Designing a nanobody against a bacterial DUF59 protein

The target is a bacterial DUF59 domain-containing protein.

Target sequence: MVTEEKVKEAVAQVIDPEIRLNVVDLGFIYGIEVEEGNVDIKMTLTTRGCPLHQLLSKQVEEVVHSIEGVKSVKVNLVWDPPWSPKMMTDSAKKFLGFRDDMMEE

Starting nanobody, numbered sequentially: QVQLQESGGGLVQAGGSLRLSCAASGNVSGIYYMGWYRQAPGKEREFVAGIASRNTNYADSVKGRFTISRDNAKNTVYLQMNSLKPEDTAVYYCAAFRFGEARLYWGQGTQVTVSS

Every structure and binding outcome here comes from computation rather than experiment.

The first candidate is L104M, and the predicted consequence is much weaker binding. The nanobody's L104, in CDR3, rests against the target's I19, but with methionine there the complex has no reliable arrangement. The contacts don't explain why so mild a swap costs so much. The starting nanobody remains the working design.

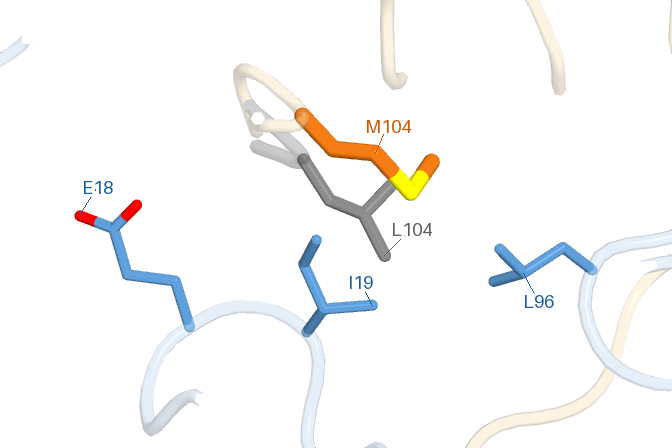
L104M near the target's E18, I19 and L96, with the old side chain in gray, the new one in orange and target residues in blue. Here and below, any dashes link polar atoms that lie close in one sampled model; the description keeps to bonds found in a majority of the models.

Against the working design, Y33F+A52V loses on predicted binding. In CDR1, phenylalanine keeps tyrosine's packing against the target's F98 and M102 but lacks the hydroxyl that bonded to the L96 backbone. In CDR2, valine meets the target's M102 as alanine did, while the nanobody's N55 loses its hydrogen bond to the target's D101 backbone. Either swap could be responsible, and neither is kept.

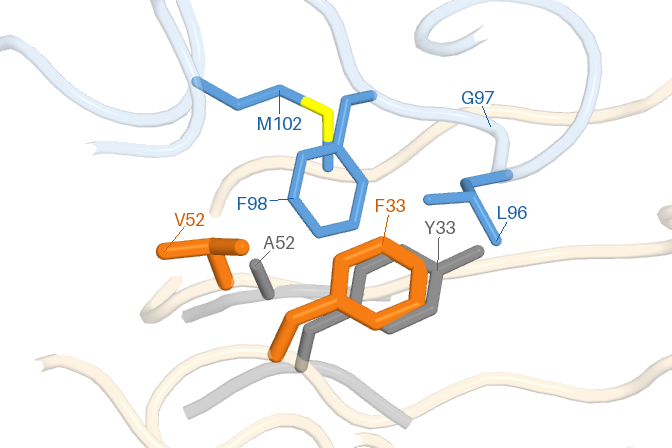
Y33F+A52V with the target's L96, G97, F98 and M102.

When Y32R+L104R is modeled, the complex is strongly destabilized and has no dependable structure. Y32, in CDR1, had been hydrogen-bonding to the backbone of the target's E104. A charged arginine at 104 may be a poor partner for the target's nonpolar I19, though the two swaps can't be separated.

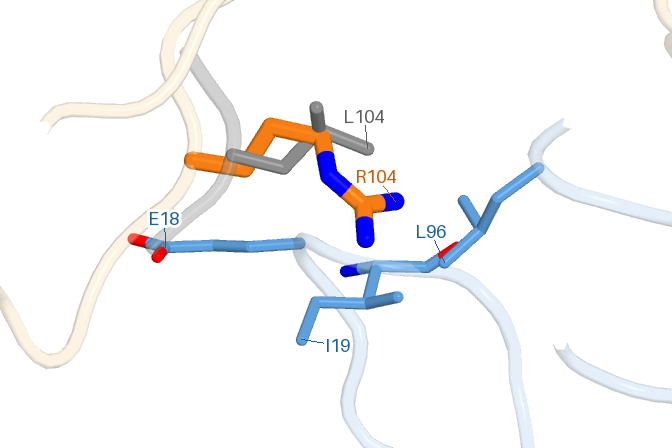
L104R laid onto the earlier design's pose, near the target's E18, I19 and L96.

Y33F+L104M is expected to impair binding severely. It removes the hydroxyl that reaches the target's L96 and changes the side chain against I19, leaving no trustworthy pose. L104M alone does the same in this background, so the result says little about Y33F.

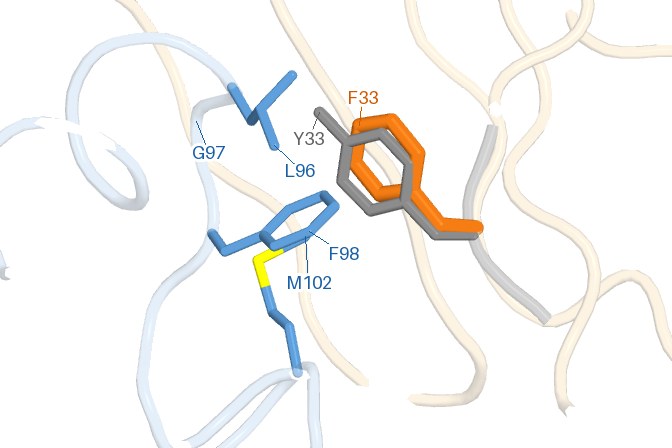
Y33F with the target's L96, G97, F98 and M102.

The predicted consequence of Y33F+N55K is roughly unchanged binding. F33 gives up the hydrogen bond to the target's L96 but adds packing on G97. In CDR2, K55 preserves asparagine's contacts with the target's D101, forms a salt bridge with it and reaches M102. The nanobody's N57 also gains a hydrogen bond to the target's R99. Gains and losses may cancel, and the working design stays put.

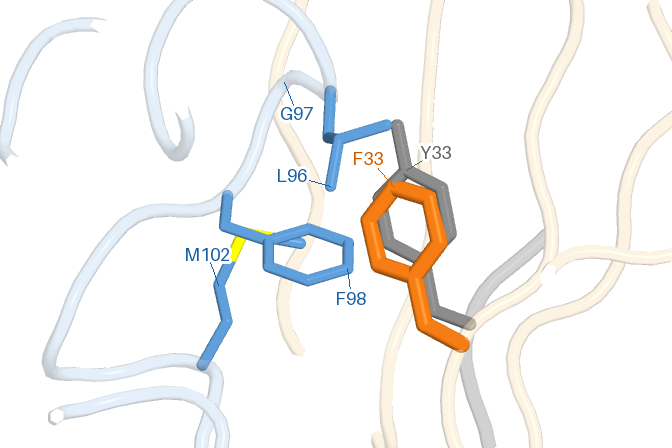
Y33F and the target's surrounding L96, G97, F98 and M102.

Y32G+N55K beats the working design on predicted binding. Glycine gives up the hydrogen bond to the target's E104 and makes no lasting contact. K55 trades a hydrogen bond to the target's D101 backbone for a salt bridge with its acidic side chain. That charge pairing is a plausible source of the gain, although neither swap is tested alone. Both enter the working design.

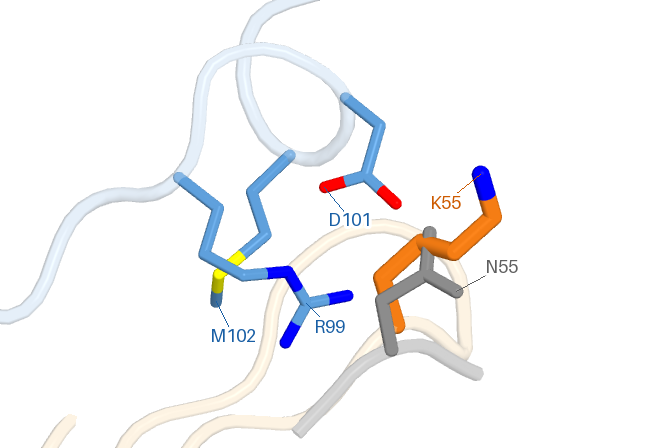
N55K beside the target's R99, D101 and M102.

When N57R+F99S is modeled, the complex is greatly destabilized, with no credible pose. N57, in CDR2, had bonded to the target's G97 backbone and lain against R99 and M102. F99, in CDR3, had covered the target's P85, F98 and M103. Arginine brings bulk and positive charge near a target arginine, and serine strips a ring from a hydrophobic patch. Either could do the damage.

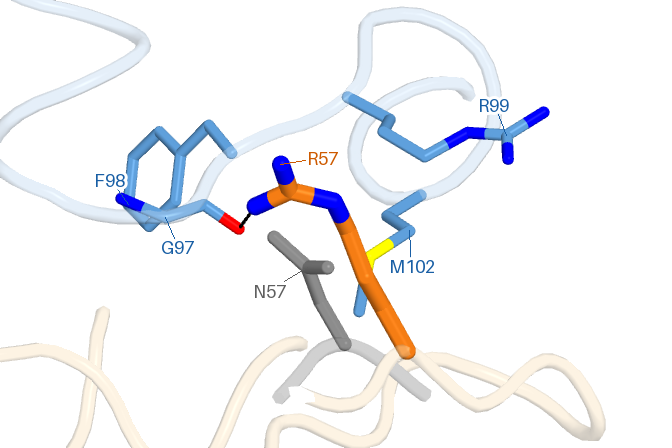
N57R beside the target's G97, F98, R99 and M102.

Y33H+F97I is predicted to impair binding badly, and the nanobody's placement becomes uncertain. Both original rings lean on the target's F98, with Y33 also touching M102 and CDR3's F97 touching W83. A more polar histidine and a smaller, branched isoleucine may together cover that surface poorly.

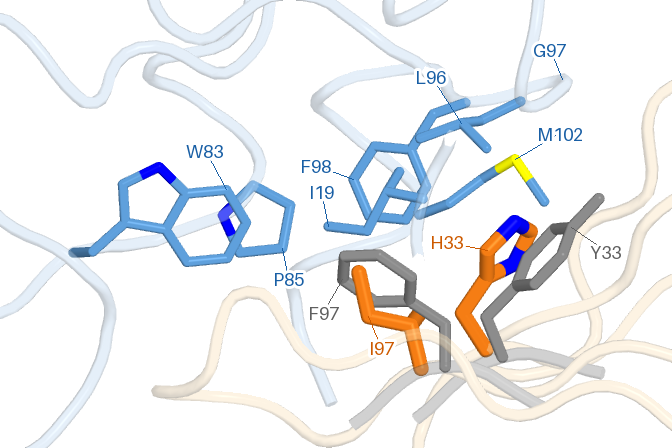
Y33H+F97I with the target's I19, W83, L96, F98 and M102.

For G100Y, the predicted consequence is about the same binding. This CDR3 glycine only grazes the target's T46, and tyrosine merely brushes T46 and W83. The position seems to lie at the rim, where a large ring finds little to do. Glycine stays.

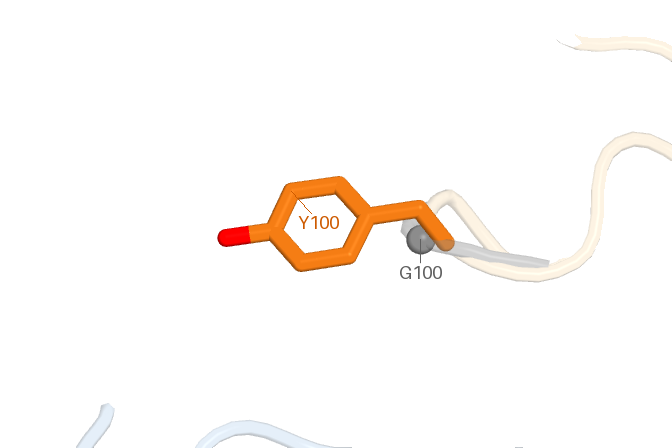
G100Y, with no target residue close enough to be drawn.

Against the working design, N57S+E101Y loses on computed binding. Serine keeps the hydrogen bond to the target's G97 and the contact with M102, but no longer reaches R99. In CDR3, position 101 bonds to the target's T46 through its backbone, so tyrosine preserves that link. The nanobody's A102 and R103 gain packing on the target's T46 and E18, respectively. The shorter side chain at 57 may be the cost, but it isn't isolated.

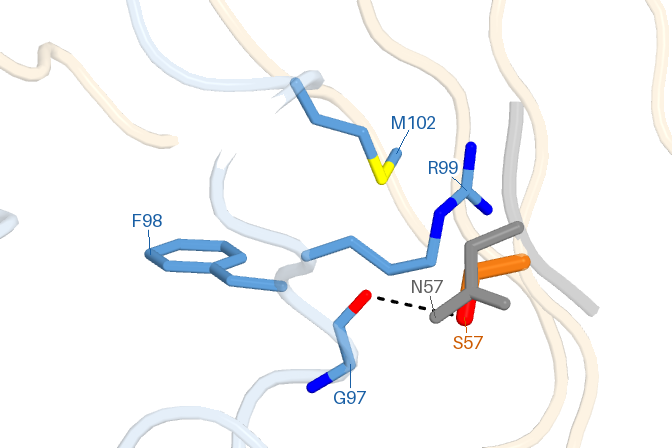
N57S with the target's G97, F98, R99 and M102.

When Y33R+L104M is modeled, the complex is sharply destabilized and its geometry unreliable. Arginine replaces the ring against the target's F98 and M102, while methionine replaces the leucine against I19. A charge on that oily surface looks unfavorable, though L104M has had similar results without it.

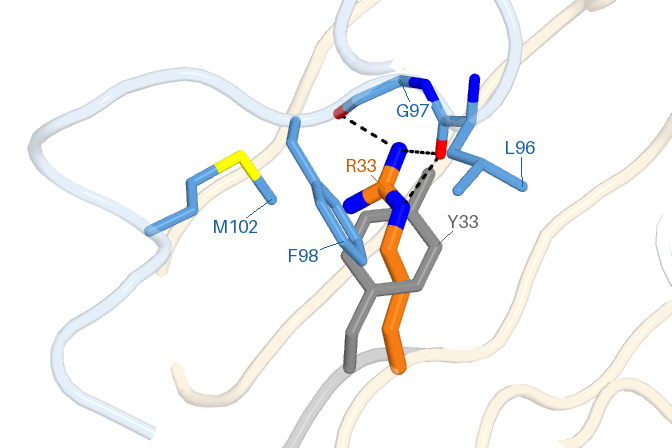
Y33R near the target's L96, G97, F98 and M102.

L104P is expected to impair binding. Proline still touches the target's I19, but the backbone hydrogen bond to the target's T46 moves from the nanobody's E101 to its A102, suggesting that the rigid residue reshapes CDR3. New contacts from K55 to the target's D101 backbone and from R103 to the target's E18 don't rescue it.

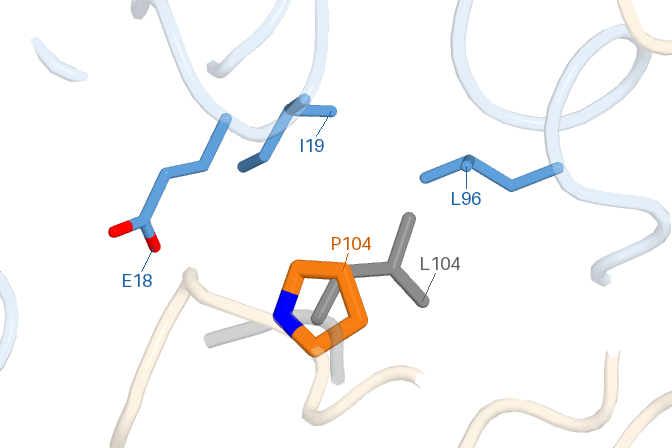
L104P beside the target's E18, I19 and L96.

The predicted consequence of A102F is weaker binding. This CDR3 alanine sits against the target's F28 and W83. Phenylalanine spreads across I19, T46, W83, P85 and F98, but leaves F28, and the nanobody's E101 loses its backbone bond to T46. The ring may push the loop out of position despite touching more of the target.

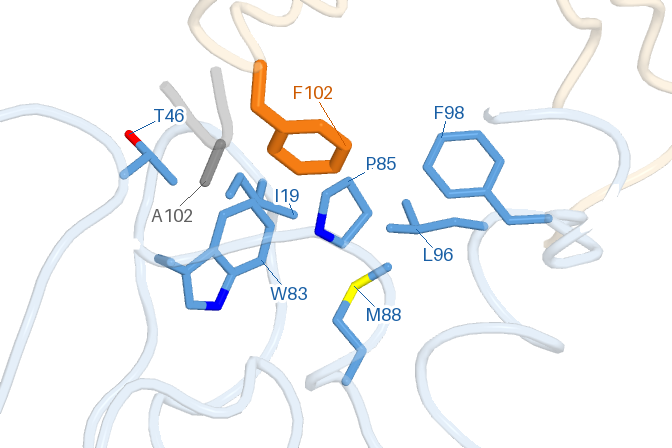
A102F among the target's I19, T46, W83, P85 and F98.

Against the working design, N57Y is predicted to lose by a wide margin, with no convincing pose. This swap stands alone, so the loss belongs to position 57. Asparagine bonds to the target's G97 backbone while fitting against R99 and M102, and tyrosine, like arginine earlier, may be too large for that space.

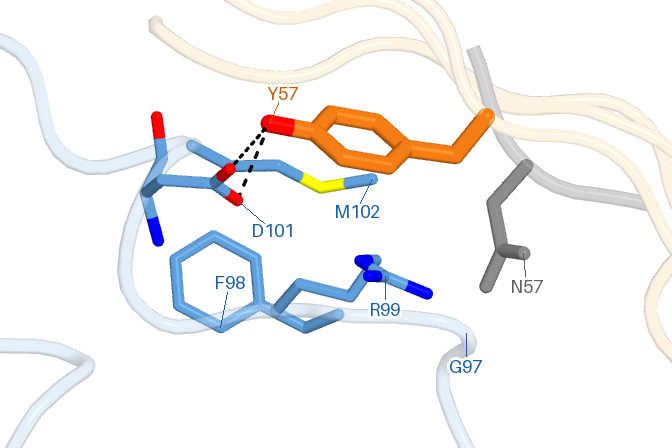
N57Y near the target's G97, R99, D101 and M102.

When F97Y+G100T is modeled, the complex is destabilized. Y97 holds on to the target's F98 but loses W83, while T100 only skims T46, as glycine did. The nanobody's N57 and A102 slip off the target's R99 and F28, respectively, although K55 gains a bond to the D101 backbone. The added hydroxyl or the branched threonine may disturb the fit.

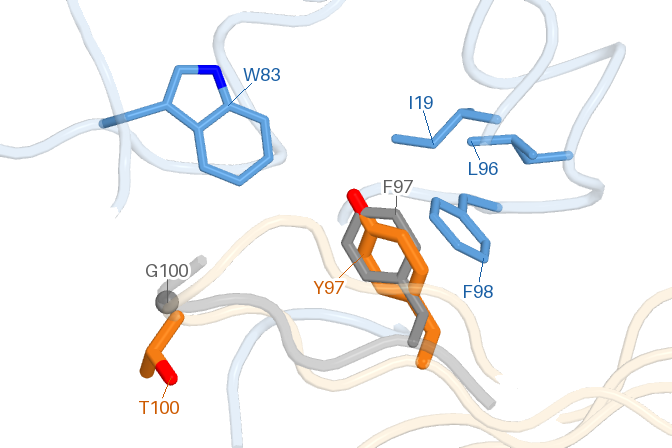
F97Y+G100T with the target's I19, W83, L96 and F98.

L104M, now on a design carrying Y32G+N55K, is predicted to improve binding. Methionine keeps leucine's contact with the target's I19 and extends to L96, and the nanobody's F97 now meets I19 too. The longer, flexible side chain seems to knit these hydrophobic groups together. The same swap was predicted to be very harmful in the starting nanobody, so background matters, though the contacts don't show why. L104M joins the working design.

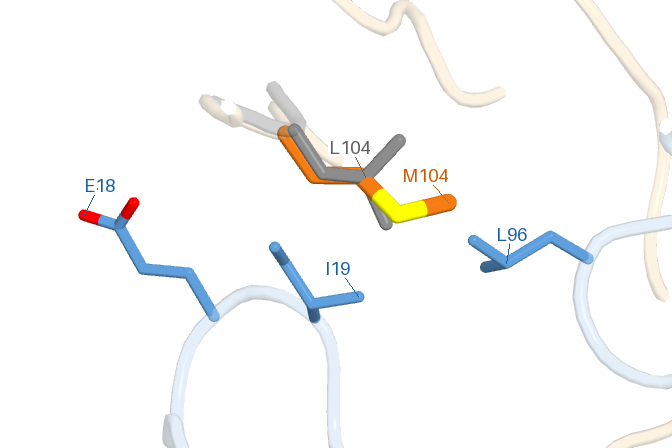
L104M and the target's neighboring E18, I19 and L96.

The predicted consequence of A102N is much weaker binding. Asparagine retains alanine's contacts with the target's F28 and W83 and adds T46. The nanobody's R103 gains packing on the target's E18, but its F97 loses I19. A polar amide may sit badly against aromatic rings, and together with A102F this suggests a spot best suited to something small and nonpolar.

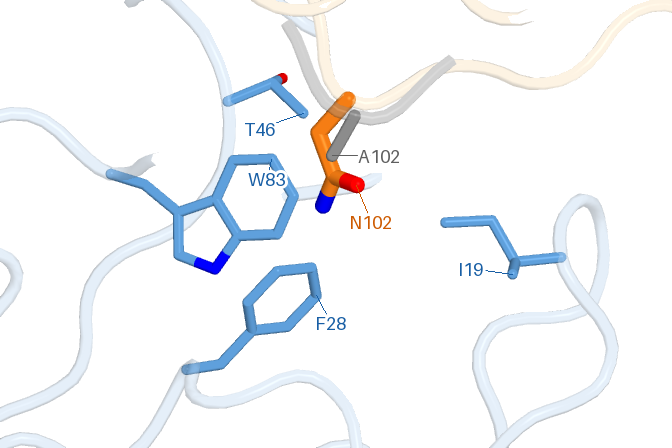
A102N beside the target's I19, F28, T46 and W83.

Against the working design, Y33F+G100A wins on predicted binding. F33 loses the hydrogen bond to the target's L96 but packs across G97, F98 and M102. A100 lightly touches the target's T46, where glycine had no lasting contact, and the nanobody's R103 gains packing on the target's E18. Alanine may steady the loop, but Y33F has had mixed results in other pairings and neither swap can take the credit alone. Both are kept.

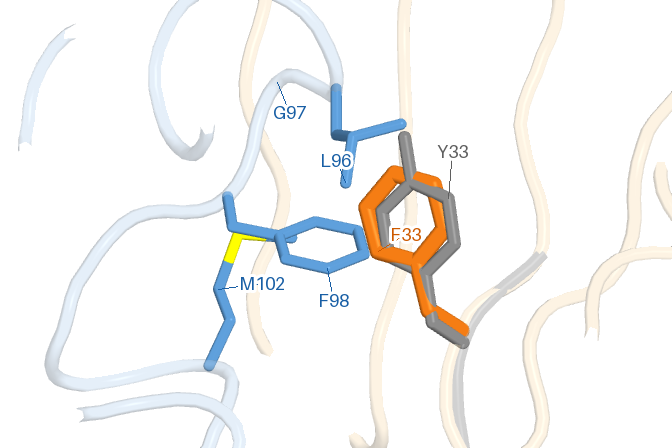
Y33F against the target's L96, G97, F98 and M102.

The best design overall is therefore Y32G+Y33F+N55K+G100A+L104M, with a confidently modeled interface and far better predicted binding than the starting nanobody.

Final sequence: QVQLQESGGGLVQAGGSLRLSCAASGNVSGIGFMGWYRQAPGKEREFVAGIASRKTNYADSVKGRFTISRDNAKNTVYLQMNSLKPEDTAVYYCAAFRFAEARMYWGQGTQVTVSS

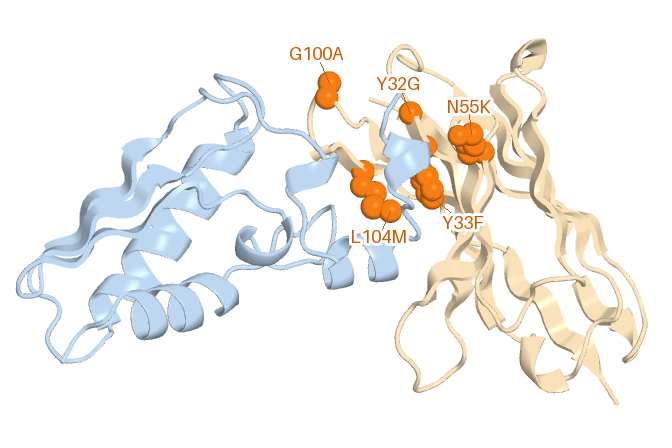
The whole final complex, with the target in pale blue, the nanobody in pale orange and side chains that differ from the start as orange spheres.

For this target, the predictions favor broad hydrophobic coverage centered on its F98. That means aromatic rings at nanobody positions 33, 97 and 99, framework Y37 and F47 against the target's L96, and small alanines at 52 and 102. Methionine at 104 bridges the target's I19 and L96, though it helps only once Y32G+N55K is in place.

Around that core, the predictions favor positive side chains facing the target's acids: K55 for D101, and R103 for E18. The nanobody's Y37, N57 and W106 hydrogen-bond to the target's backbone, while its T56 and E101 use their own backbones to hold the target's R99 and T46. Position 32 can do without a side chain, and 100 need only be small.

The predictions argue against bulk at nanobody position 57, a large or polar residue at 102, and proline at 104. With less certainty, since these swaps came in pairs, they also discourage charge at 33 or 104 and giving up the rings at 97 and 99.